# Redesigning a minibinder against a bacterial pyrophosphokinase

The target is bacterial 2-amino-4-hydroxy-6-hydroxymethyldihydropteridine pyrophosphokinase: MVIVYFSLGSNLGDRLGYMEAALSAFPAAGIRVRRVSSVYETDPVGLLDQPRFLNLAVQGATQWTPKRLLQAVQSIEKSLGRQRSVRWGPRSIDIDLLLYGRRVIKMPDLQIPHPRMAERRFVLLPLVEISPRAVDPWRHVTVRTLLERCHDRSCVEKYCKK

The starting design is a 66-residue minibinder: SSFERLVSEYARRFAGTGNEAYAKAFFEAARRSGMTEEEAVDYAEEMIEILERIRRLRNRDDDSSQ

Structure prediction before any mutation:
């Protein structure tokens, strides 16, 4: 089995409900879930007011190839009712494949490590919570080091119920 | 004992908790992975614990008792 990492995000509707449903679908998608981070909430960054994201990281194990695994998580996203408006395509759930063991994959439809992982505090902070020594095989550093170097200043905090 | 018996046992154990729907999917995934019955039970319990943690946050989000 290969150790894999995912980032889950939701900014539409029942955000926690979508996360629960996505996680419940991982076993059938060939993913044995090992660790799940706390849920984090991210304030939008930029000029426009946008719905807040909830994010979490997942450590899993799989026997499936990277391409098959990507197709499986895309199928989960689709099955969870991705509502497509014309031209916008808002998403109830995003599932990003971050790392697949120590492999580096650079294909048009599949890049591992995920190409924007190192720039996104909302990805790195939950990932460091569950696996600070996980290695980015392209940059040859741990995800803790990526977080220390990250220039993203977005506010990311553990989600606490009011 | 068979996986069908385990599915039935877990469905009864978790009836009314909101977890009974997961039992079949988790045990079928475990069987496809070649897990023993004991490993499948451990896996299902770990998954349910994870999902309950998310569900507890979700219920607090809907409930103003905080």
């Amino acid at each position: 089995m290969v150790i894999v990492y995912f980032s889950l995000g939701s900014n539409l509707g029942d955000r926690l409900g979508y996360m629960e449903a996505a996680l419940s679908a991982f076993p059938a998608a060939g993913i044995r879930v090992r660790r799940v981070s706390s849920v984090y909430e991210t304030d939008p960054v930029g000029l426009l007011d946008q719905p807040r994201f909830l994010n979490l990281a997942v450590q899993g194990a799989t026997q499936w190839t990277p391409k098959r695994l990507l197709q499986a998580v895309q199928s989960i996203e689709k099955s969870l009712g991705r509502q497509r408006s014309v031209r916008w395509g808002p998403r109830s759930i995003d599932i990003d494949l971050l790392l697949y063991g120590r492999r580096v994959i650079k294909m048009p439809d599949l890049q591992i490590p995920h190409p924007r992982m190192a720039e996104r505090r909302f990805v790195l902070l939950p990932l460091v919570e569950i696996s600070p020594r996980a290695v980015d095989p392209w940059r040859h550093v741990t995800v803790r080091t990526l977080l220390e170097r990250c220039h993203d200043r977005s506010c990311v905090e553990k989600y606490c119920k009011k | 004992s068979s996986f069908e018996r385990l599915v039935s046992e877990y469905a009864r154990r978790f009836a009314g908790t909101g977890n009974e729907a997961y039992a079949k999917a988790f045990f079928e995934a475990a069987r496809r992975s070649g897990m023993t019955e004991e490993e499948a039970v451990d896996y299902a319990e770990e998954m349910i614990e994870i999902l309950e943690r998310i569900r507890r946050l979700r219920n607090r989000d809907d409930d103003s008792s905080q």

The binder's second and third helices lie against a target helix bearing Leu16, Glu20, Ser24 and Pro27, and a neighboring strand bearing Arg32, Val33 and Val36. The site mixes nonpolar patches with charged side chains. All structures and outcomes here are computed, and none comes from an assay.

Design 1. The replacements are serine 33 to methionine in the binder's second helix and arginine 60 to tyrosine in its third. Ser33 has no lasting target contact, while Arg60 rests against target Lys161. Benchmarked against the starting design, the variant ranks higher for predicted binding and becomes the running best. Met33 reaches target Met1, Pro27, Gly30, Ile31 and Arg32, whereas Tyr60 only grazes Lys161. A long, flexible side chain filling unused space is a plausible explanation, but the two replacements are not tested apart.

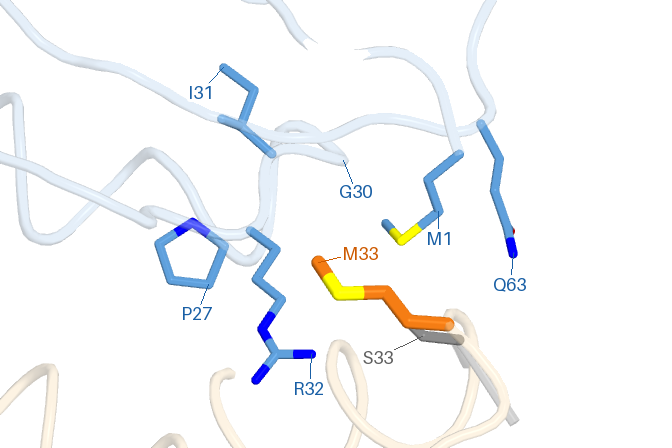
Serine 33 to methionine, with the old side chain gray, the new one orange, and target Met1, Pro27, Gly30, Ile31, Arg32 and Gln63 blue. In every panel, a dashed line is a polar contact in that particular model; the text follows the consensus of the predictions, so the two can differ.

Design 2. The third helix takes isoleucine 54 to leucine and arginine 55 to glutamine. Ile54 touches target Leu16 and Glu20, and Arg55 forms a salt bridge with Glu20. The takeaway is that predicted binding holds about steady, so neither is kept. Leu54 retains only the Glu20 contact, and Gln55 merely brushes that residue. The contacts do not explain why these losses cost so little.

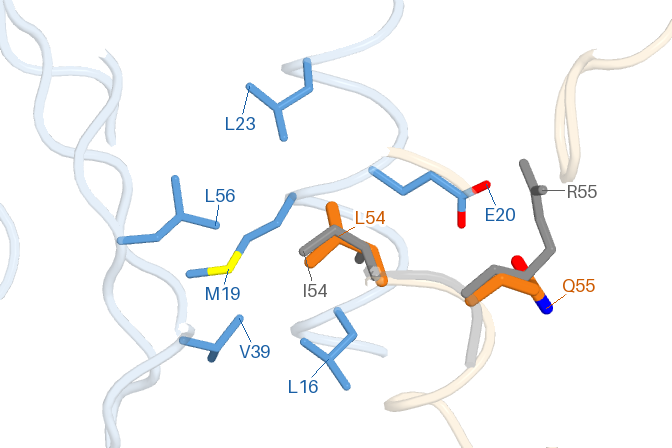
Isoleucine 54 to leucine and arginine 55 to glutamine, near target Leu16, Met19 and Glu20.

Design 3. Leucine 51 to serine changes a third-helix residue that lightly touches target Glu20, Leu23 and Ser24. When it is introduced into the running best, predicted binding is essentially unchanged, and Leu51 stays. Ser51 hydrogen-bonds to Glu20, while binder Met33 loses target Gly30 and Ile31. Gains and losses may roughly cancel.

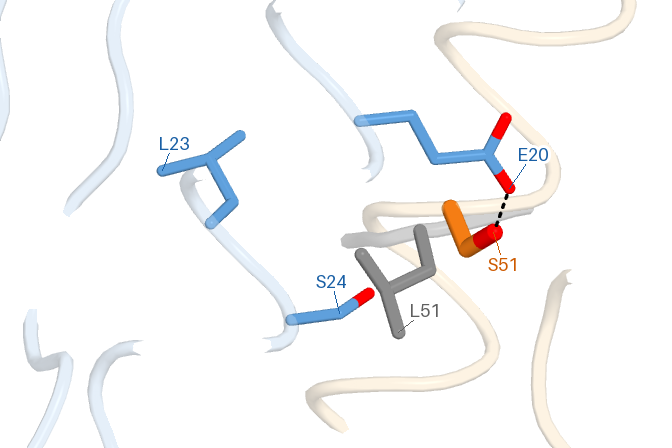
Leucine 51 to serine, beside target Glu20, Leu23 and Ser24.

Design 4. Methionine 33 to isoleucine alters the residue lying against target Met1, Pro27 and Gly30 through Arg32. When this is modeled, the complex is strongly destabilized, and Met33 stays. Ile33 makes no consistent target contact. It is also hydrophobic, but its shorter, branched shape probably cannot reach the patch.

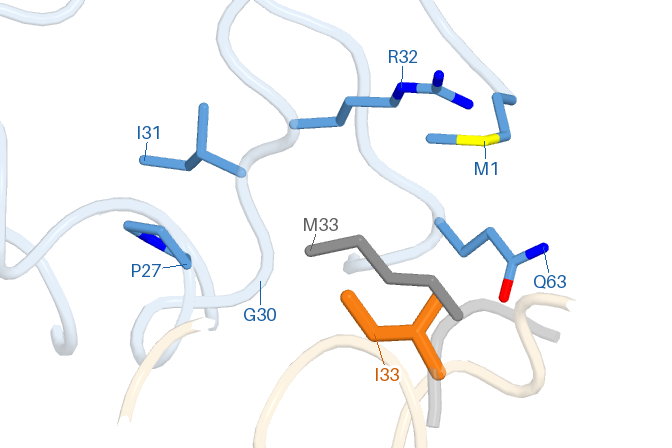
Methionine 33 to isoleucine, with target Met1, Pro27, Gly30, Ile31 and Arg32.

Design 5. Tyrosine 43 to phenylalanine removes a hydroxyl from the third helix. Tyr43 sits against target Pro27 and Arg32 and hydrogen-bonds to the backbone of Ile31 and Val33. Against the running best, this variant ranks higher for predicted binding and is carried forward with Met33 and Tyr60. Phe43 presses against Pro27, Arg32 and Val33. The hydroxyl's bonds may not have repaid the cost of taking it out of water.

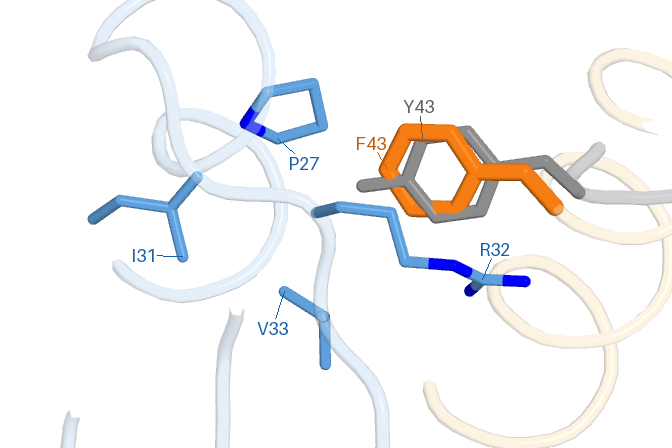
Tyrosine 43 to phenylalanine, with target Pro27, Ile31, Arg32 and Val33.

Design 6. Methionine 33 to leucine comes with glutamate 46 to lysine in the third helix. Met33 covers its patch and now makes a backbone hydrogen bond to target Gln63, while Glu46 forms a salt bridge with target Arg32. The upshot is that predicted binding deteriorates, and both are dropped. Leu33 reaches only target Gly30 and Arg32, and Lys46 finds no stable partner. Reduced coverage and a positive charge near Arg32 could each contribute.

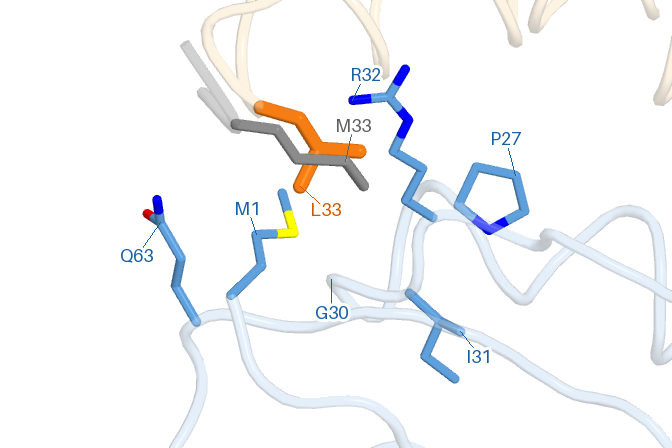
Methionine 33 to leucine, with target Met1, Pro27, Gly30, Ile31 and Arg32.

Design 7. Isoleucine 54 to leucine and arginine 55 to glutamine return, now alongside Phe43. Ile54 still contacts target Leu16 and Glu20, and Arg55 pairs with Glu20. When they enter the running best, predicted binding is weakened, and neither is kept. Leu54 trades Leu16 for target Met19, and Gln55 offers Glu20 a hydrogen bond in place of the salt bridge. The pair is neutral in design 2, so its effect apparently depends on the rest of the binder.

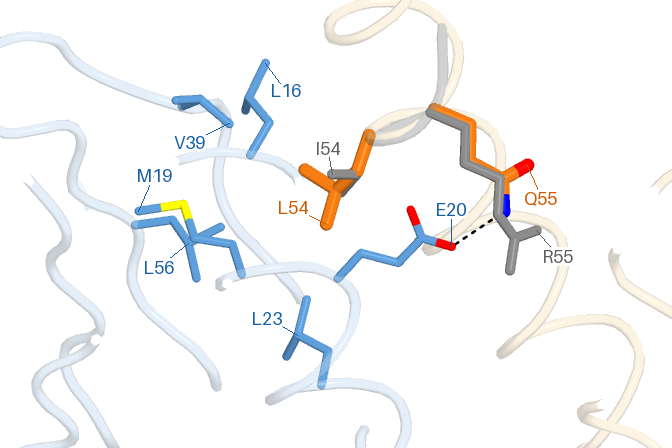
Isoleucine 54 to leucine and arginine 55 to glutamine, with target Leu16, Met19 and Glu20.

Design 8. Tyrosine 22 to lysine changes a second-helix residue that lies on target Ser24 and hydrogen-bonds to its backbone. The modeled complex is destabilized, so Tyr22 stays. Lys22 forms a salt bridge with target Glu20, but the Ser24 contacts disappear, as does the bridge from binder Glu46 to target Arg32. The new charge pair seems insufficient compensation.

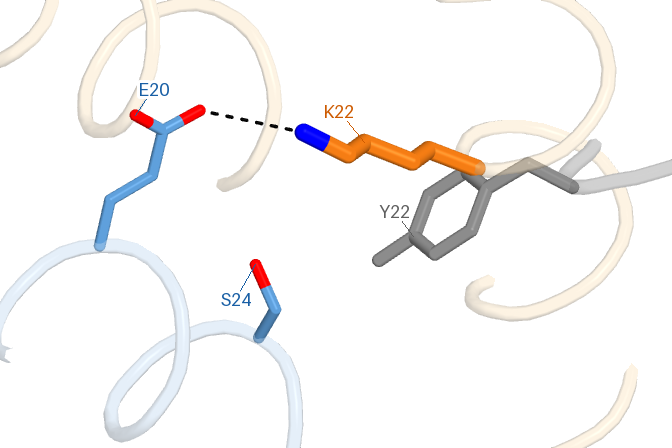
Tyrosine 22 to lysine near target Glu20 and Ser24, with the old binder laid onto the new pose.

Design 9. Asparagine 19 to leucine alters a second-helix position with no regular target contact. Benchmarked against the running best, the variant ranks lower for predicted binding and is set aside. Leu19 only skims target Glu20, while binder Met33 loses target Met1 and Ile31. The effect may be indirect, through a shift in how the helix sits.

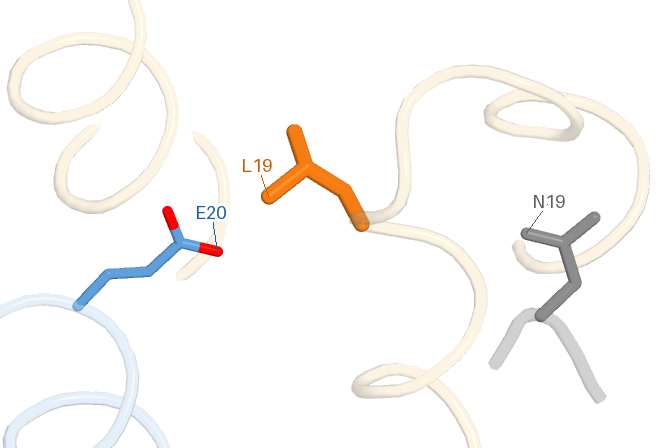
Asparagine 19 to leucine near target Glu20, with the old binder laid onto the new pose.

Design 10. Isoleucine 54 to leucine now comes alone, at the position touching target Leu16 and Glu20. The takeaway is that predicted binding deteriorates, and Ile54 stays. Leu54 again swaps Leu16 for target Met19, and binder Phe43 loses target Val33. Isoleucine's branching appears to fit better in this Phe43-bearing binder, so design 7 cannot be blamed on Gln55 alone.

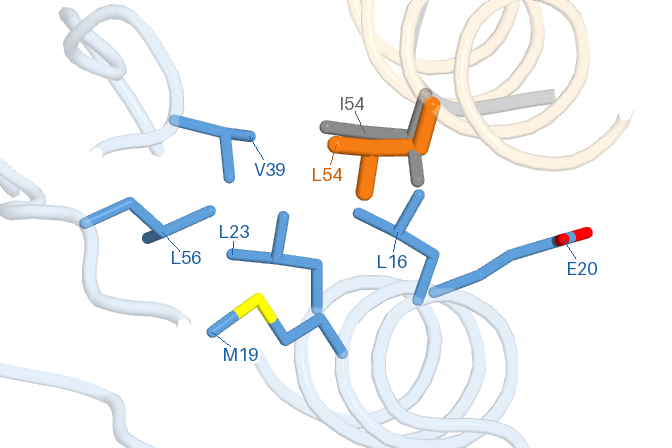
Isoleucine 54 to leucine, with target Leu16, Met19, Glu20 and Leu23.

Design 11. Isoleucine 54 to leucine is paired with serine 64 to leucine in the binder's tail. Ile54 meets target Leu16 and Glu20, while Ser64 has no settled contact. With both in the running best, predicted binding is weakened, and they are discarded. Leu54 contacts target Met19 and Glu20, and Leu64 remains unengaged. Given design 10, Leu54 is the likelier cause.

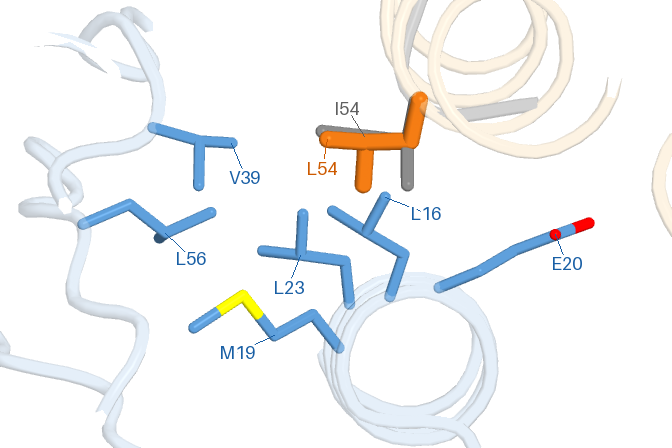
Isoleucine 54 to leucine, beside target Leu16, Met19 and Glu20.

Design 12. Tyrosine 60 to glycine removes a side chain that just brushes target Lys161. When this is modeled, the complex is destabilized, and Tyr60 stays. Gly60 has similarly faint contact, so local packing does not explain the result. Glycine's flexibility may loosen the end of the third helix.

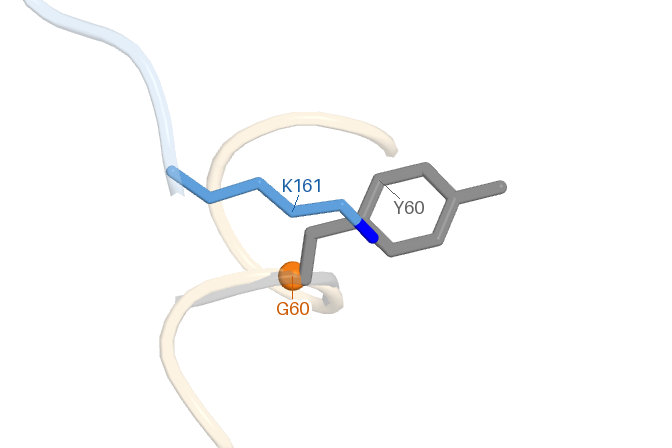
Tyrosine 60 to glycine, near target Lys161.

Design 13. Alanine 15 to leucine enlarges a binder loop residue that grazes target Glu20. Against the running best, the variant ranks about equally for predicted binding and is not adopted. Leu15 only skims target Glu20 and Ser24, probably burying too little surface to matter.

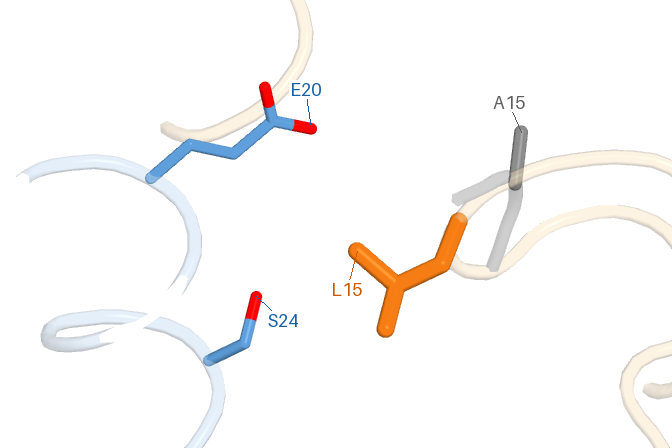
Alanine 15 to leucine, near target Glu20 and Ser24.

Design 14. The third helix takes phenylalanine 43 to isoleucine and arginine 53 to asparagine. Phe43 contacts target Pro27, Arg32 and Val33, and Arg53 hydrogen-bonds to the backbone of target Val36 and Ser37. The upshot is that predicted binding deteriorates sharply, and both are dropped. Ile43 retains only Arg32, and Asn53 has no dependable contact. Both side chains probably lack the necessary reach, though their shares of the loss are unknown.

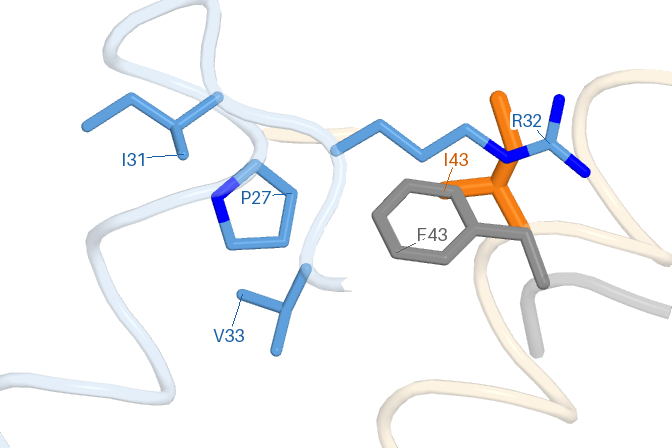
Phenylalanine 43 to isoleucine, with target Pro27, Ile31, Arg32 and Val33.

Design 15. Glutamate 46 to tryptophan and arginine 55 to asparagine change the salt-bridge partners of target Arg32 and Glu20, respectively. When they are introduced, predicted binding is greatly weakened, and the running best stands. The binder cannot be placed reliably, so no new contacts can be read. Lost charge pairing or tryptophan's bulk could be responsible.

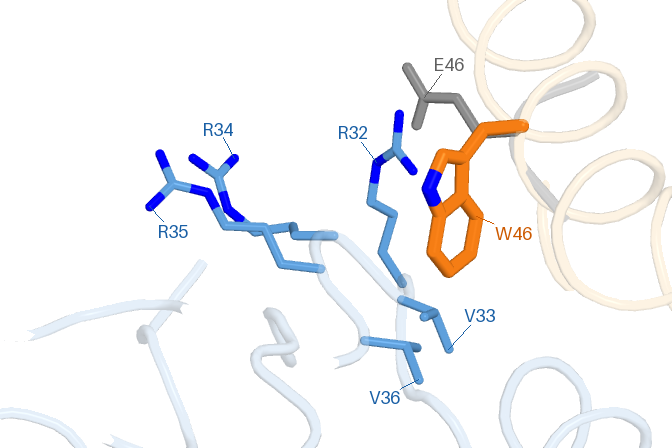
Glutamate 46 to tryptophan near target Arg32 through Val36, with the variant laid onto the earlier design's pose.

Design 16. Isoleucine 54 to proline changes the third-helix residue facing target Leu16 and Glu20. The modeled complex is strongly destabilized, and Ile54 stays. No trustworthy bound arrangement emerges. Proline cannot donate a backbone hydrogen bond and probably distorts the helix that carries most of the interface.

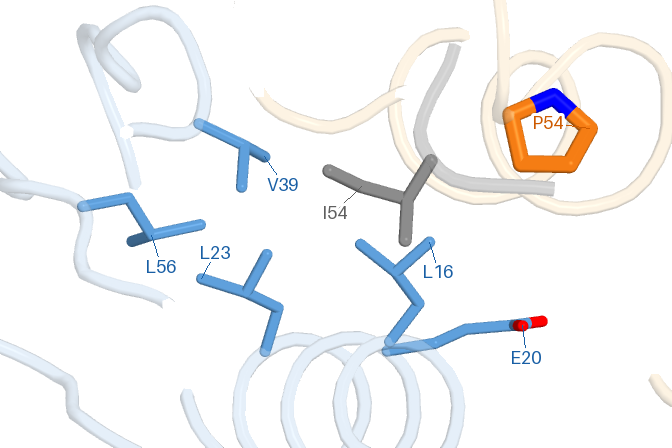
Isoleucine 54 to proline near target Leu16, Glu20 and Leu23, with the variant laid onto the earlier design's pose.

The overall best is design 5, which carries Met33, Phe43 and Tyr60. Its interface is confidently modeled, and its predicted binding is far better than that of the starting design.

Its sequence is: SSFERLVSEYARRFAGTGNEAYAKAFFEAARRMGMTEEEAVDFAEEMIEILERIRRLRNYDDDSSQ

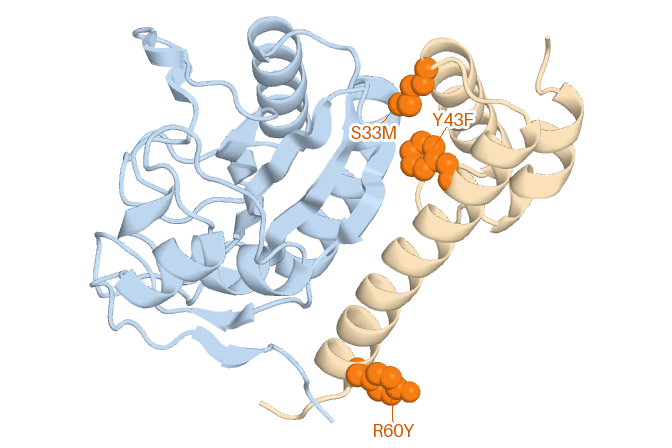
The final complex, with the target pale blue, the binder pale orange, and side chains that differ from the start as orange spheres.

At one end of the site, the predictions favor nonpolar side chains with reach: methionine at binder position 33, spanning the patch around target Pro27 and Ile31, and phenylalanine at 43, against Pro27, Arg32 and Val33. With these in place, they favor isoleucine at 54 against target Leu16 and tyrosine at 22 against target Ser24.

The favored design also pairs binder Glu46 with target Arg32, binder Arg55 with target Glu20, and binder Arg53 with the target backbone at Val36 and Ser37, although none of these is replaced alone. Binder Arg58 bridges to target Asp14 and Glu20 but is untested. Serine at 51 and leucine at 15 are tolerated without predicted gain.

The predictions argue against shorter branched residues at 33, lysine at 22, leucine at 19, leucine or proline at 54, and glycine at 60. Overall, they favor side chains shaped to their particular patch, supported by complementary charges on well-formed helices.